# Recognizing a mixed polar and nonpolar site on a BPL/LPL domain

A surface that mixes charges, exposed backbone and small nonpolar patches poses a difficult problem. A binder must cover the nonpolar groups while replacing the hydrogen bonds that polar groups lose when water is displaced. The target here, an archaeal BPL/LPL catalytic domain-containing protein, presented such a surface, made largely of loops.

Target sequence: MKTMSLRVLFFEKPENPYFNLAFEEALARACSIEEKCFVLRVWRNRKAIVVGYLRNVSDEVHVSLAKTRNIPIVRRFTGGGAVYHDMGNLNYTLVIKDSRIKKTIDHAYMYILNGILTALKNLGLNPETRNVNDVVINGWKISGVAASLRWNTIFLHGSLLINADLKTLYEVLIIPPKNQPYKNIDPVKYRVNNLSTIVGRRISFWEIVNLIIDGFSETLGLEPVFDKPTSLEVELAEKLYLGRYMRSQWNLQRKSISEFKLLEREICEVLSKSKRQ

The starting design was a 64-residue helical minibinder: SKKERAKEILEKRYGKYGDNLQSIRRIFKEGDSEEVKDAVSFLLETSNEFSKEDRKFLEDYINE

Co-folded model of the target and the binder:
């Protein structure tokens, strides 16, 4: 039996959510040129609103208020709605490439989310999945999840509410978003709570991180190995950050500019060179 | 129309994901040709659960 490991990355720049989100795409891109890849990243933003790729920012976010409070608005490459991040909100990212794993969005949610569900069960809770990709405890949403199959890679990330500032969350997000296409949205989608409140005690960052590592290790059948970002991952992240993720045309407008096309060529060249080596 | 058929294919695939359905309807109503093609490309790449016929139709649509 070939020995496989789950690479665990504790790599974050909480003061720079633009770089943090660029690194998410860098992980997916770096993984795409590997034959097999299993990466778990745990990370935080000090303060940010993160908007899904296709969303109109003004439908999701009270933009003037976010600006007044110096809360960055960052667009991610995955779909879904807006979320609020702070240091009481833990983000988890799983990047997988393996020809033996069924590569569908529905299968990714059903299979890979079990790592988070296992972690929460080991905290003594009874979690369930609602609306395909929401994690719910006692009728409260505590994590939202988005996924992507881009670049022939399974990418899943979510945000887990531990002790987040829910007042700010409800003030800066438009809930429900403007221009809803239909009226039968499960109200749990907007009924969020913190794990610390549900459990009735403070929960340390490392307690949750260890539970998440164990949950994914068990679900995937892989030994966790702590690691640092590779030079490729860092190079990709820096190019994505400077060329796209720090720019308002990406974050606020979702408009193509010539710099994004140049960036895509640069990324492909870096990946091609690395693959040949 | 080809645009309407593309919208119907995407709504069928993503109908159970309300967040994506909202985006599909807004972009197809309000977006220019490039914005619509970008959204179709994104949604096609995000999932591989389209039939062969639907995938080819969407790919042809993007490349017009």
């Amino acid at each position: 039996m070939k020995t496989m490991s789950l690479r665990v990355l504790f790599f974050e720049k909480p003061e720079n959510p633009y770089f943090n989100l660029a690194f998410e795409e860098a992980l997916a891109r770096a993984c795409s040129i590997e034959e097999k890849c299993f990466v778990l990243r745990v990370w935080r933003n000090r303060k940010a609103i993160v908007v899904g790729y296709l969303r109109n920012v003004s439908d999701e976010v009270h933009v003037s208020l976010a600006k007044t409070r110096n809360i960055p608005i960052v667009r991610r490459f995955t779909g879904g709605g807006a979320v609020y991040h702070d240091m009481g909100n833990l983000n988890y990212t799983l990047v997988i490439k393996d020809s033996r794993i069924k590569k569908t969005i529905d299968h990714a949610y059903m299979y890979i989310l079990n790592g988070i569900l296992t972690a929460l069960k080991n905290l003594g809770l009874n979690p369930e999945t609602r609306n395909v990709n929401d994690v719910v405890i006692n009728g409260w949403k505590i994590s939202g999840v988005a996924a992507s199959l881009r670049w022939n890679t399974i990418f899943l990330h979510g945000s887990l509410l531990i002790n987040a500032d829910l007042k700010t969350l409800y003030e800066v997000l438009i809930i429900p978003p403007k221009n809803q296409p239909y009226k039968n949205i499960d109200p749990v989608k907007y009924r969020v709570n913190n794990l610390s409140t549900i459990v009735g005690r403070r929960i340390s960052f490392w307690e949750i991180v260890n539970l998440i590592i164990d949950g994914f290790s068990e679900t995937l059948g892989l030994e966790p190995v702590f690691d640092k970002p590779t030079s490729l991952e860092v190079e990709l992240a820096e190019k994505l950050y400077l060329g796209r993720y720090m720019r308002s045309q990406w974050n606020l407008q979702r408009k193509s500019i010539s710099e994004f096309k140049l960036l895509e060529r640069e990324i492909c060249e870096v990946l091609s060179k690395s693959k040949r080596q | 129309s080809k645009k309407e058929r593309a919208k119907e294919i995407l709504e069928k695939r993503y109908g159970k994901y309300g967040d994506n359905l909202q985006s599909i309807r807004r972009i197809f109503k309000e977006g220019d040709s490039e914005e619509v093609k970008d959204a179709v490309s994104f949604l096609l790449e995000t999932s591989n659960e389209f039939s062969k016929e639907d995938r080819k139709f969407l790919e042809d649509y993007i490349n017009e």

All structures and binding effects were computed, and none was checked by experiment. A script chose the mutations, and each candidate was built on and compared with the baseline, the best design up to that point.

## The helices around target Tyr53 and Leu54

The first candidate carried Asp38Ala in the binder's third helix. The aspartate had packed against and hydrogen-bonded to target Tyr53 and formed a salt bridge with target Arg254. The predicted effect was negative. Alanine only grazed Tyr53, the binder shifted, and its distant bonds to target Asp106 disappeared, suggesting that the carboxylate helped position the whole molecule.

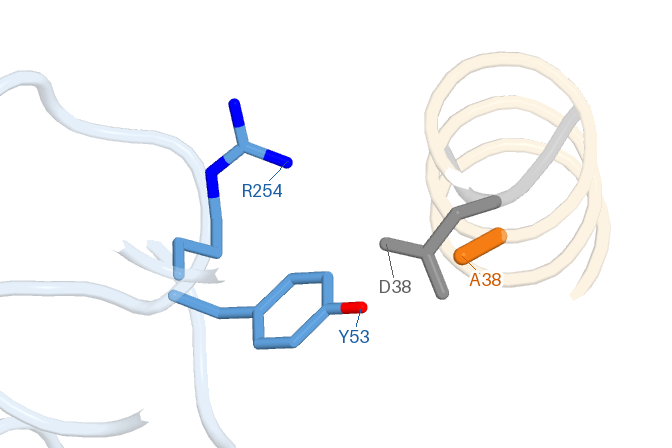
Asp38Ala beside target Tyr53 and Arg254, with the old side chain gray, the new one orange and target residues blue. Only one of the repeated predictions is pictured each time, with dashes for its possible hydrogen bonds; the text counts only contacts that most of the models share.

Tyr17Asp/Ser23Val/Arg26Leu/Glu45Phe spanned much of the interface. Binder Tyr17 had hydrogen-bonded to target Asp106, Ser23 to target Arg55 and Arg26 to the backbone of target Leu54, while Glu45 had paired with target Arg150. This was a far poorer predicted binder, with no reliable placement on the target. Losing so many polar partnerships probably mattered, although no single mutation could be blamed.

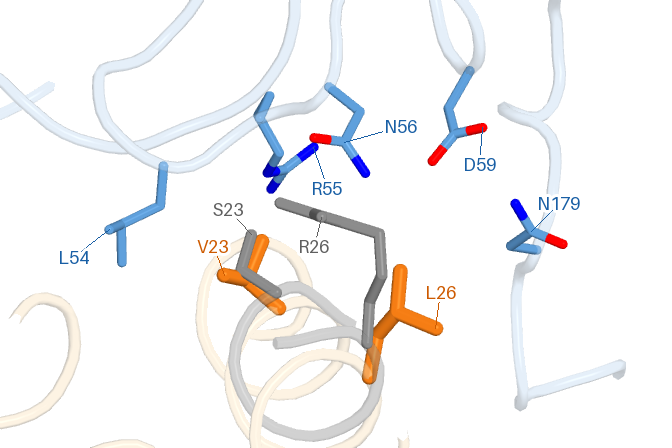
Arg26Leu and Ser23Val near target Leu54, Arg55 and Asn56.

Tyr17Leu/Ile27Val replaced the same loop tyrosine, whose ring lay against target Tyr109 and Val132, and a second-helix isoleucine resting on target Leu54. The modelled interaction became weaker. Leu17 found no lasting partner, Val27 merely brushed target Arg254, and binder Lys16 lost its salt bridge to target Asp106. The smaller side chains may have lacked the reach to fill these sites.

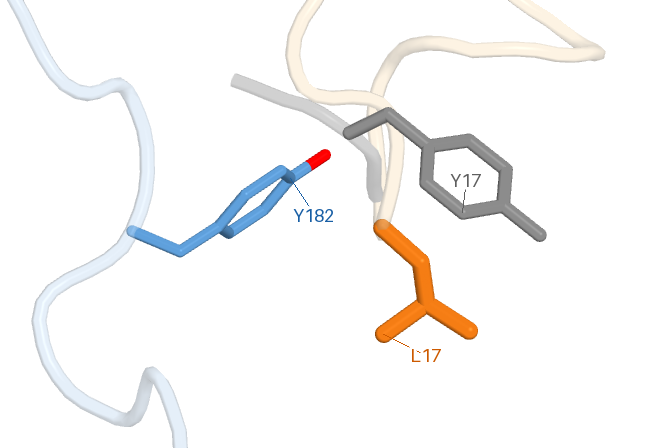
Tyr17Leu near target Tyr182, with the old binder superimposed on the new pose.

## The rim and the center of the interface

In Arg25Val/Glu35Lys/Leu43His/Glu49Asp, the original residues had contacted target Pro181, Arg254, Leu54 and Thr104, respectively. The candidate was a poorer predicted binder. Val25, His43 and Asp49 kept those neighbors and new contacts appeared, but Lys35 set a positive charge beside Arg254 where a salt bridge had been. That repulsion, or a polar histidine against Leu54, may have outweighed the gains.

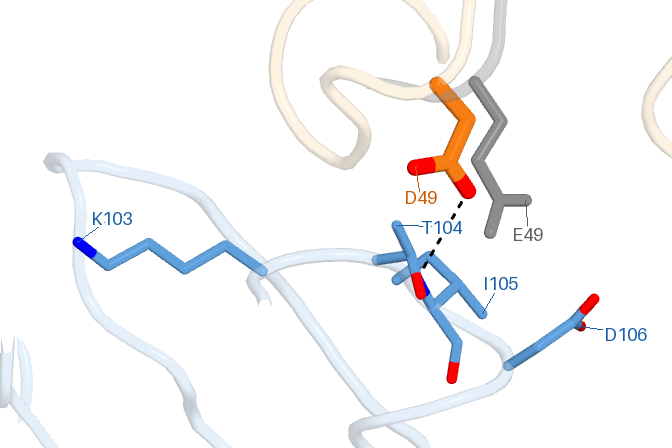
Glu49Asp beside target Lys103, Thr104, Ile105 and Asp106.

Glu49Val changed only the binder loop glutamate, which had hydrogen-bonded to target Thr104 while lying near the like charge of target Asp106. Predicted binding weakened. Valine made no persistent contact, so the lost polar interaction was apparently worth more than any relief from repulsion.

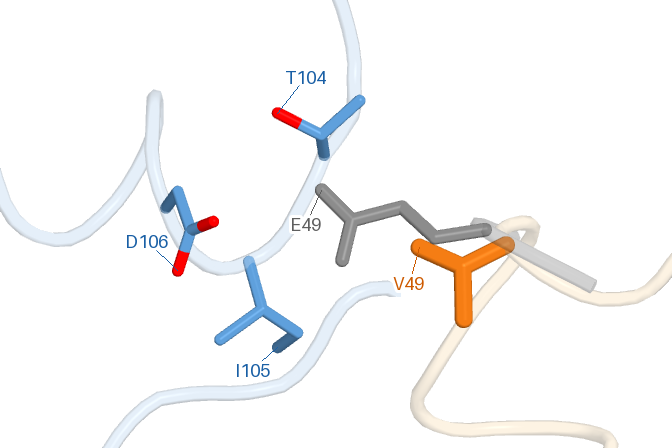
Glu49Val with target Thr104, Ile105 and Asp106.

Asp38Pro/Phe42Leu/Glu45Arg/Glu49Leu altered the binder's acidic partners for target Arg254, Arg150 and Thor104, along with a central phenylalanine nestled among target Tyr53, Leu54, Thr78 and Gly79. The predicted effect was strongly negative, and no dependable complex emerged. Proline could have distorted the third helix, leucine underfilled the aromatic site, or arginine repelled Arg150; these possibilities could not be separated.

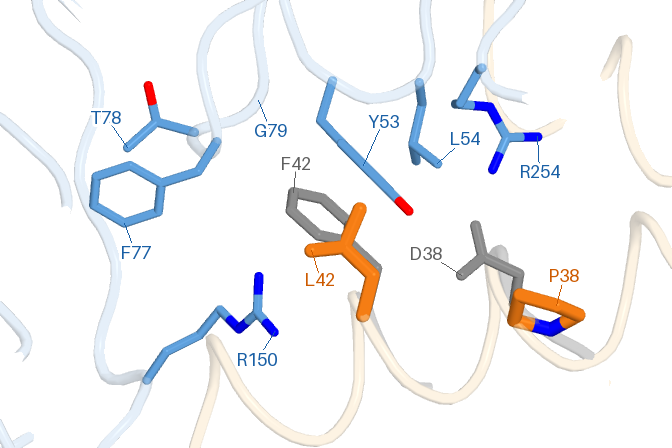
Phe42Leu and Asp38Pro overlaid on the earlier design's pose, near target Tyr53, Leu54, Gly79 and Arg254.

## The second helix and target Arg55

Asn20Gln/Ser23Asn lengthened two polar side chains. Binder Asn20 had lightly touched target Gly80, whereas Ser23 had fitted against target Leu54 and hydrogen-bonded to target Arg55. The modelled interaction got weaker. Both replacements made only glancing contact, and binder Asp19 lost its backbone hydrogen bond to Arg55. This face of the helix seemed to have little room for extra bulk.

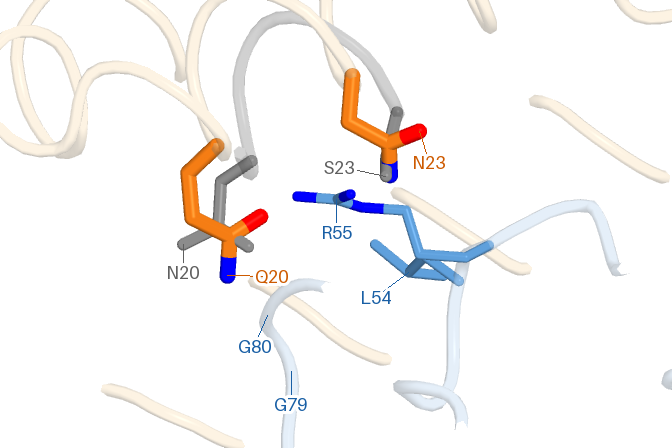
Ser23Asn and Asn20Gln opposite target Leu54, Arg55, Gly79 and Gly80.

Gly18Pro/Gln22Glu replaced a glycine at the start of the helix, which had no stable target contact, and a glutamine hydrogen-bonded to target Arg55. The predicted effect was positive, and both mutations entered the baseline. Pro18 packed against target Asn131 and Ile185, Glu22 hydrogen-bonded to target Gln180, and binder Arg26 gained a salt bridge to target Asp59. Proline suits a helix's first turn and may have added rigidity as well as contact surface, though neither mutation was tested alone.

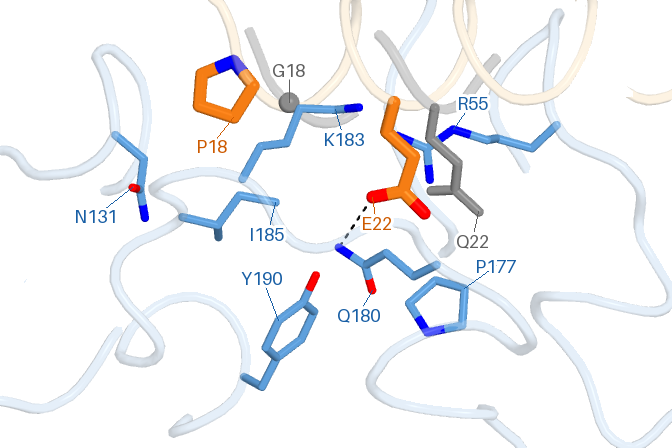
Gln22Glu and Gly18Pro among target Arg55, Asn131, Gln180 and Ile185.

Next came Glu22Lys/Arg26Gln/Glu35Ile/Phe42Met. Binder Glu22 had lain against target Arg55, Arg26 had paired with target Asp59, Glu35 had skimmed target Arg254, and Phe42 had filled the site beside target Tyr53. Predicted binding fell sharply, leaving the bound arrangement uncertain. Plausible causes included a lysine near Arg55, the missing Asp59 salt bridge and the loss of the aromatic ring.

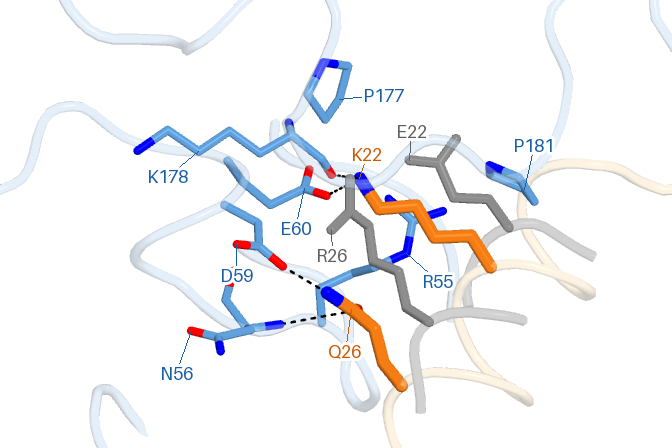
Glu22Lys and Arg26Gln near target Arg55, Asp59, Glu60 and Lys178.

## The loop facing target Asp106

Tyr17Phe removed the hydroxyl that bonded to target Asp106 from a ring packed against target Ile105, Tyr109 and Val132. The result was a poorer predicted binder. Phenylalanine preserved that packing, which pointed to the hydrogen bond as a contribution in its own right, although binder Pro18 also lost touch with target Ile185.

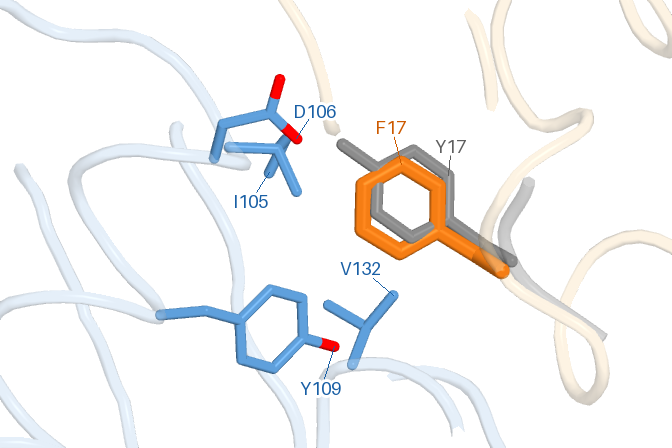
Tyr17Phe among target Ile105, Asp106, Tyr109 and Val132.

Lys16Tyr replaced the neighboring lysine, the salt-bridge partner of target Asp106. The modelled interaction became much weaker. Tyrosine scarcely reached target Val132, and the contacts of binder Glu22 and Arg26 rearranged. A neutral ring apparently could not substitute for a positive charge at this aspartate.

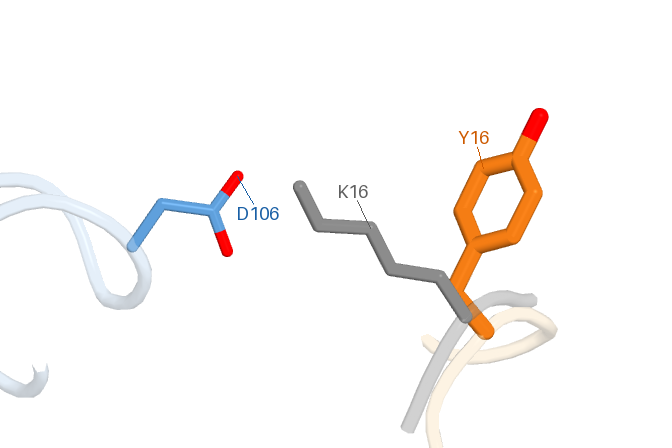
Lys16Tyr beside target Asp106.

## The target strand from Ser148 to Arg150

Glu22Gln/Ser41Glu/Leu44Met/Thr46Glu combined a reversion near target Arg55 and Gln180 with mutations in and after the third helix. Binder Ser41 and Leu44 had no regular target partners, while Thr46 had bonded backbone to backbone with target Leu149. The predicted effect was about neutral, and the baseline stayed. Glu46 kept that bond and touched target Ser148, Gln22 still packed against Arg55, and Glu41 and Met44 remained unengaged. Unless opposing effects cancelled, a charge at position 22 was dispensable.

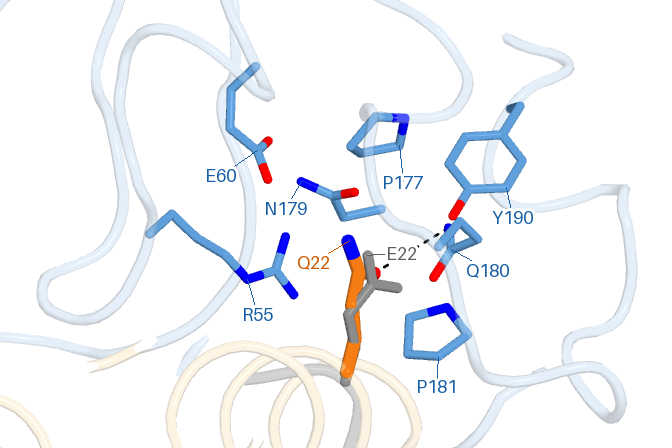
Glu22Gln near target Arg55, Glu60, Gln180 and Pro181.

Glu45Lys/Ser47Arg changed the glutamate paired with target Arg150 and a loop serine in faint contact with target Ile105 and Leu149. This candidate was a much poorer predicted binder and could not be placed with confidence. Added positive charge near Arg150 was a likely cause, consistent with the earlier candidate containing Glu45Arg, but position 45 was never mutated alone.

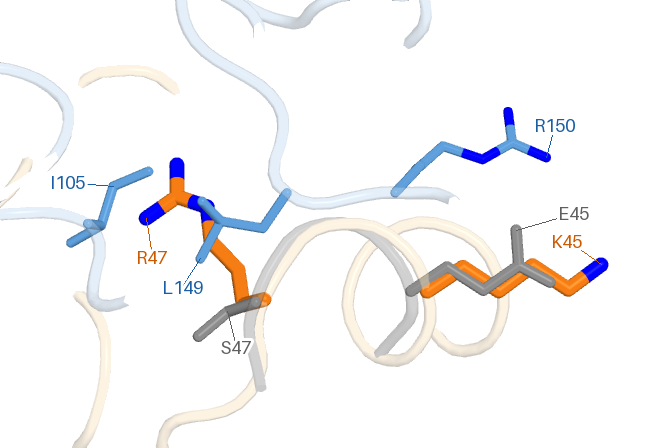
Glu45Lys and Ser47Arg with target Ile105, Leu149 and Arg150.

Asp32Thr/Phe42Tyr/Thr46Glu/Glu64Ser altered the central ring beside target Tyr53, the threonine bonded to target Leu149, and two loop residues without lasting contacts. The modelled interaction grew stronger, and all four mutations were carried forward. Tyr42 still packed against target Tyr53 and Leu54 and now hydrogen-bonded to the backbone of target Phe77 and Gly79. Glu46 hydrogen-bonded to target Ser148 and lay against target Arg150, while Thr32 and Ser64 stayed unengaged. Satisfying target backbone groups while retaining the ring was an attractive explanation, but the gain belonged to the combination.

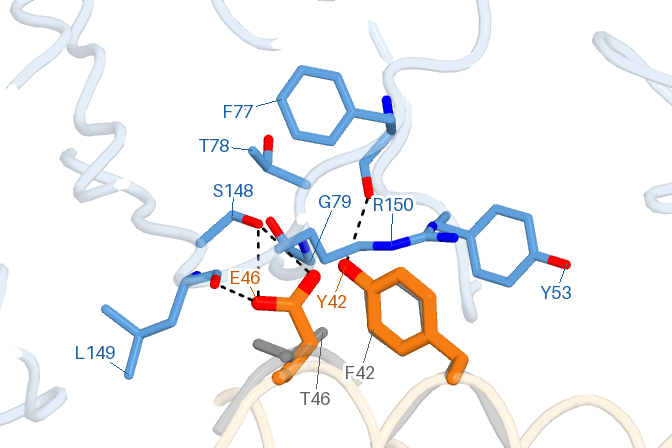
Phe42Tyr and Thr46Glu among target Tyr53, Phe77, Gly79, Ser148 and Arg150.

## Helical positions at the margins

Tyr14Phe removed a hydroxyl from a first-helix residue that had no sustained contact with the target. It gave a better predicted binder and joined the baseline. Phenylalanine did not engage the target either, so the contacts left the gain unexplained.

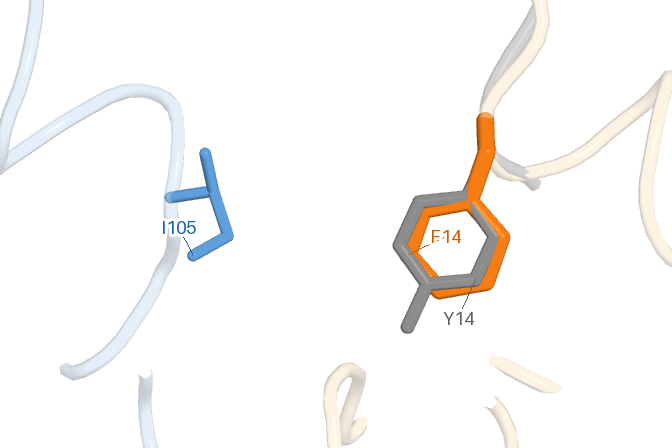
Tyr14Phe shown with target Ile105.

Glu35Asp shortened a third-helix residue then linked to target Arg254 by a backbone hydrogen bond. Predicted binding was essentially unchanged, and the mutation was not kept. Aspartate formed a salt bridge with Arg254, suggesting that either acid suited this edge.

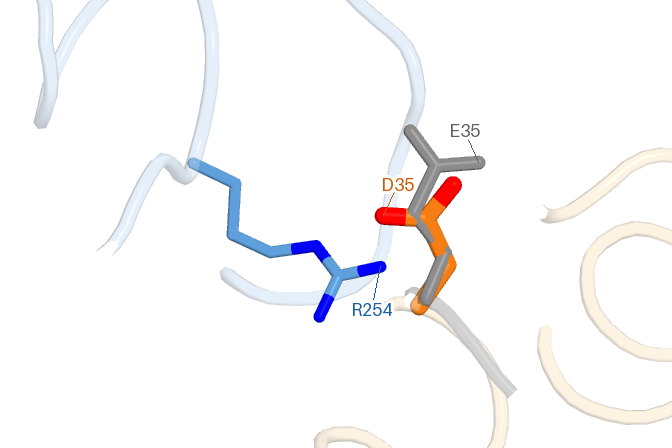
Glu35Asp beside target Arg254.

## The interface as a whole

The best design carried Tyr14Phe/Gly18Pro/Gln22Glu/Asp32Thr/Phe42Tyr/Thr46Glu/Glu64Ser. It was a far better predicted binder than the starting design, with a confidently modelled interface.

Final sequence: SKKERAKEILEKRFGKYPDNLESIRRIFKEGTSEEVKDAVSYLLEESNEFSKEDRKFLEDYINS

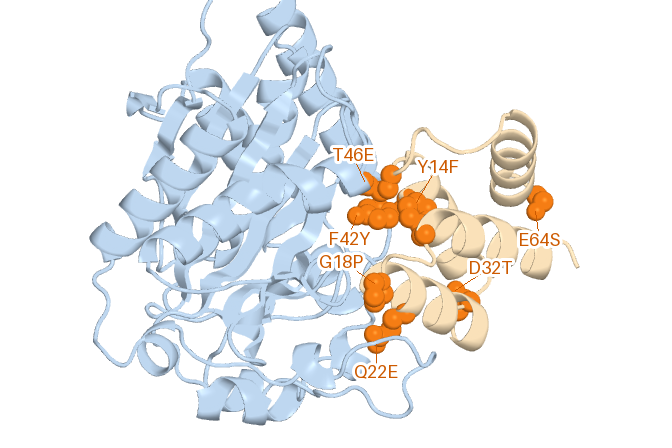
The final complex, with the target pale blue, the binder pale orange and side chains that differ from the start as orange spheres.

The predictions favored rings that combined packing with hydrogen bonding: binder Tyr17 at target Asp106, and Tyr42 at the backbone of target Phe77 and Gly79. They also favored complementary charges, most clearly binder Lys16 at target Asp106 and Asp38 at target Arg254. Binder Asp19, paired with target Arg55 and Lys189, fitted this pattern but was never varied.

Evidence from combined mutations supported proline at binder position 18, a small serine at 23, arginine at 26, nonpolar Ile27 and Leu43 over target Leu54, and acids at 35, 45 and 46. Single mutations favored phenylalanine over tyrosine at 14 and, in the starting design, glutamate over valine at 49. The models argued against placing positive charges beside the target's arginines, crowding its Leu54 and Arg55, giving up the interfacial aromatic rings, or depriving target Asp106 of its partners.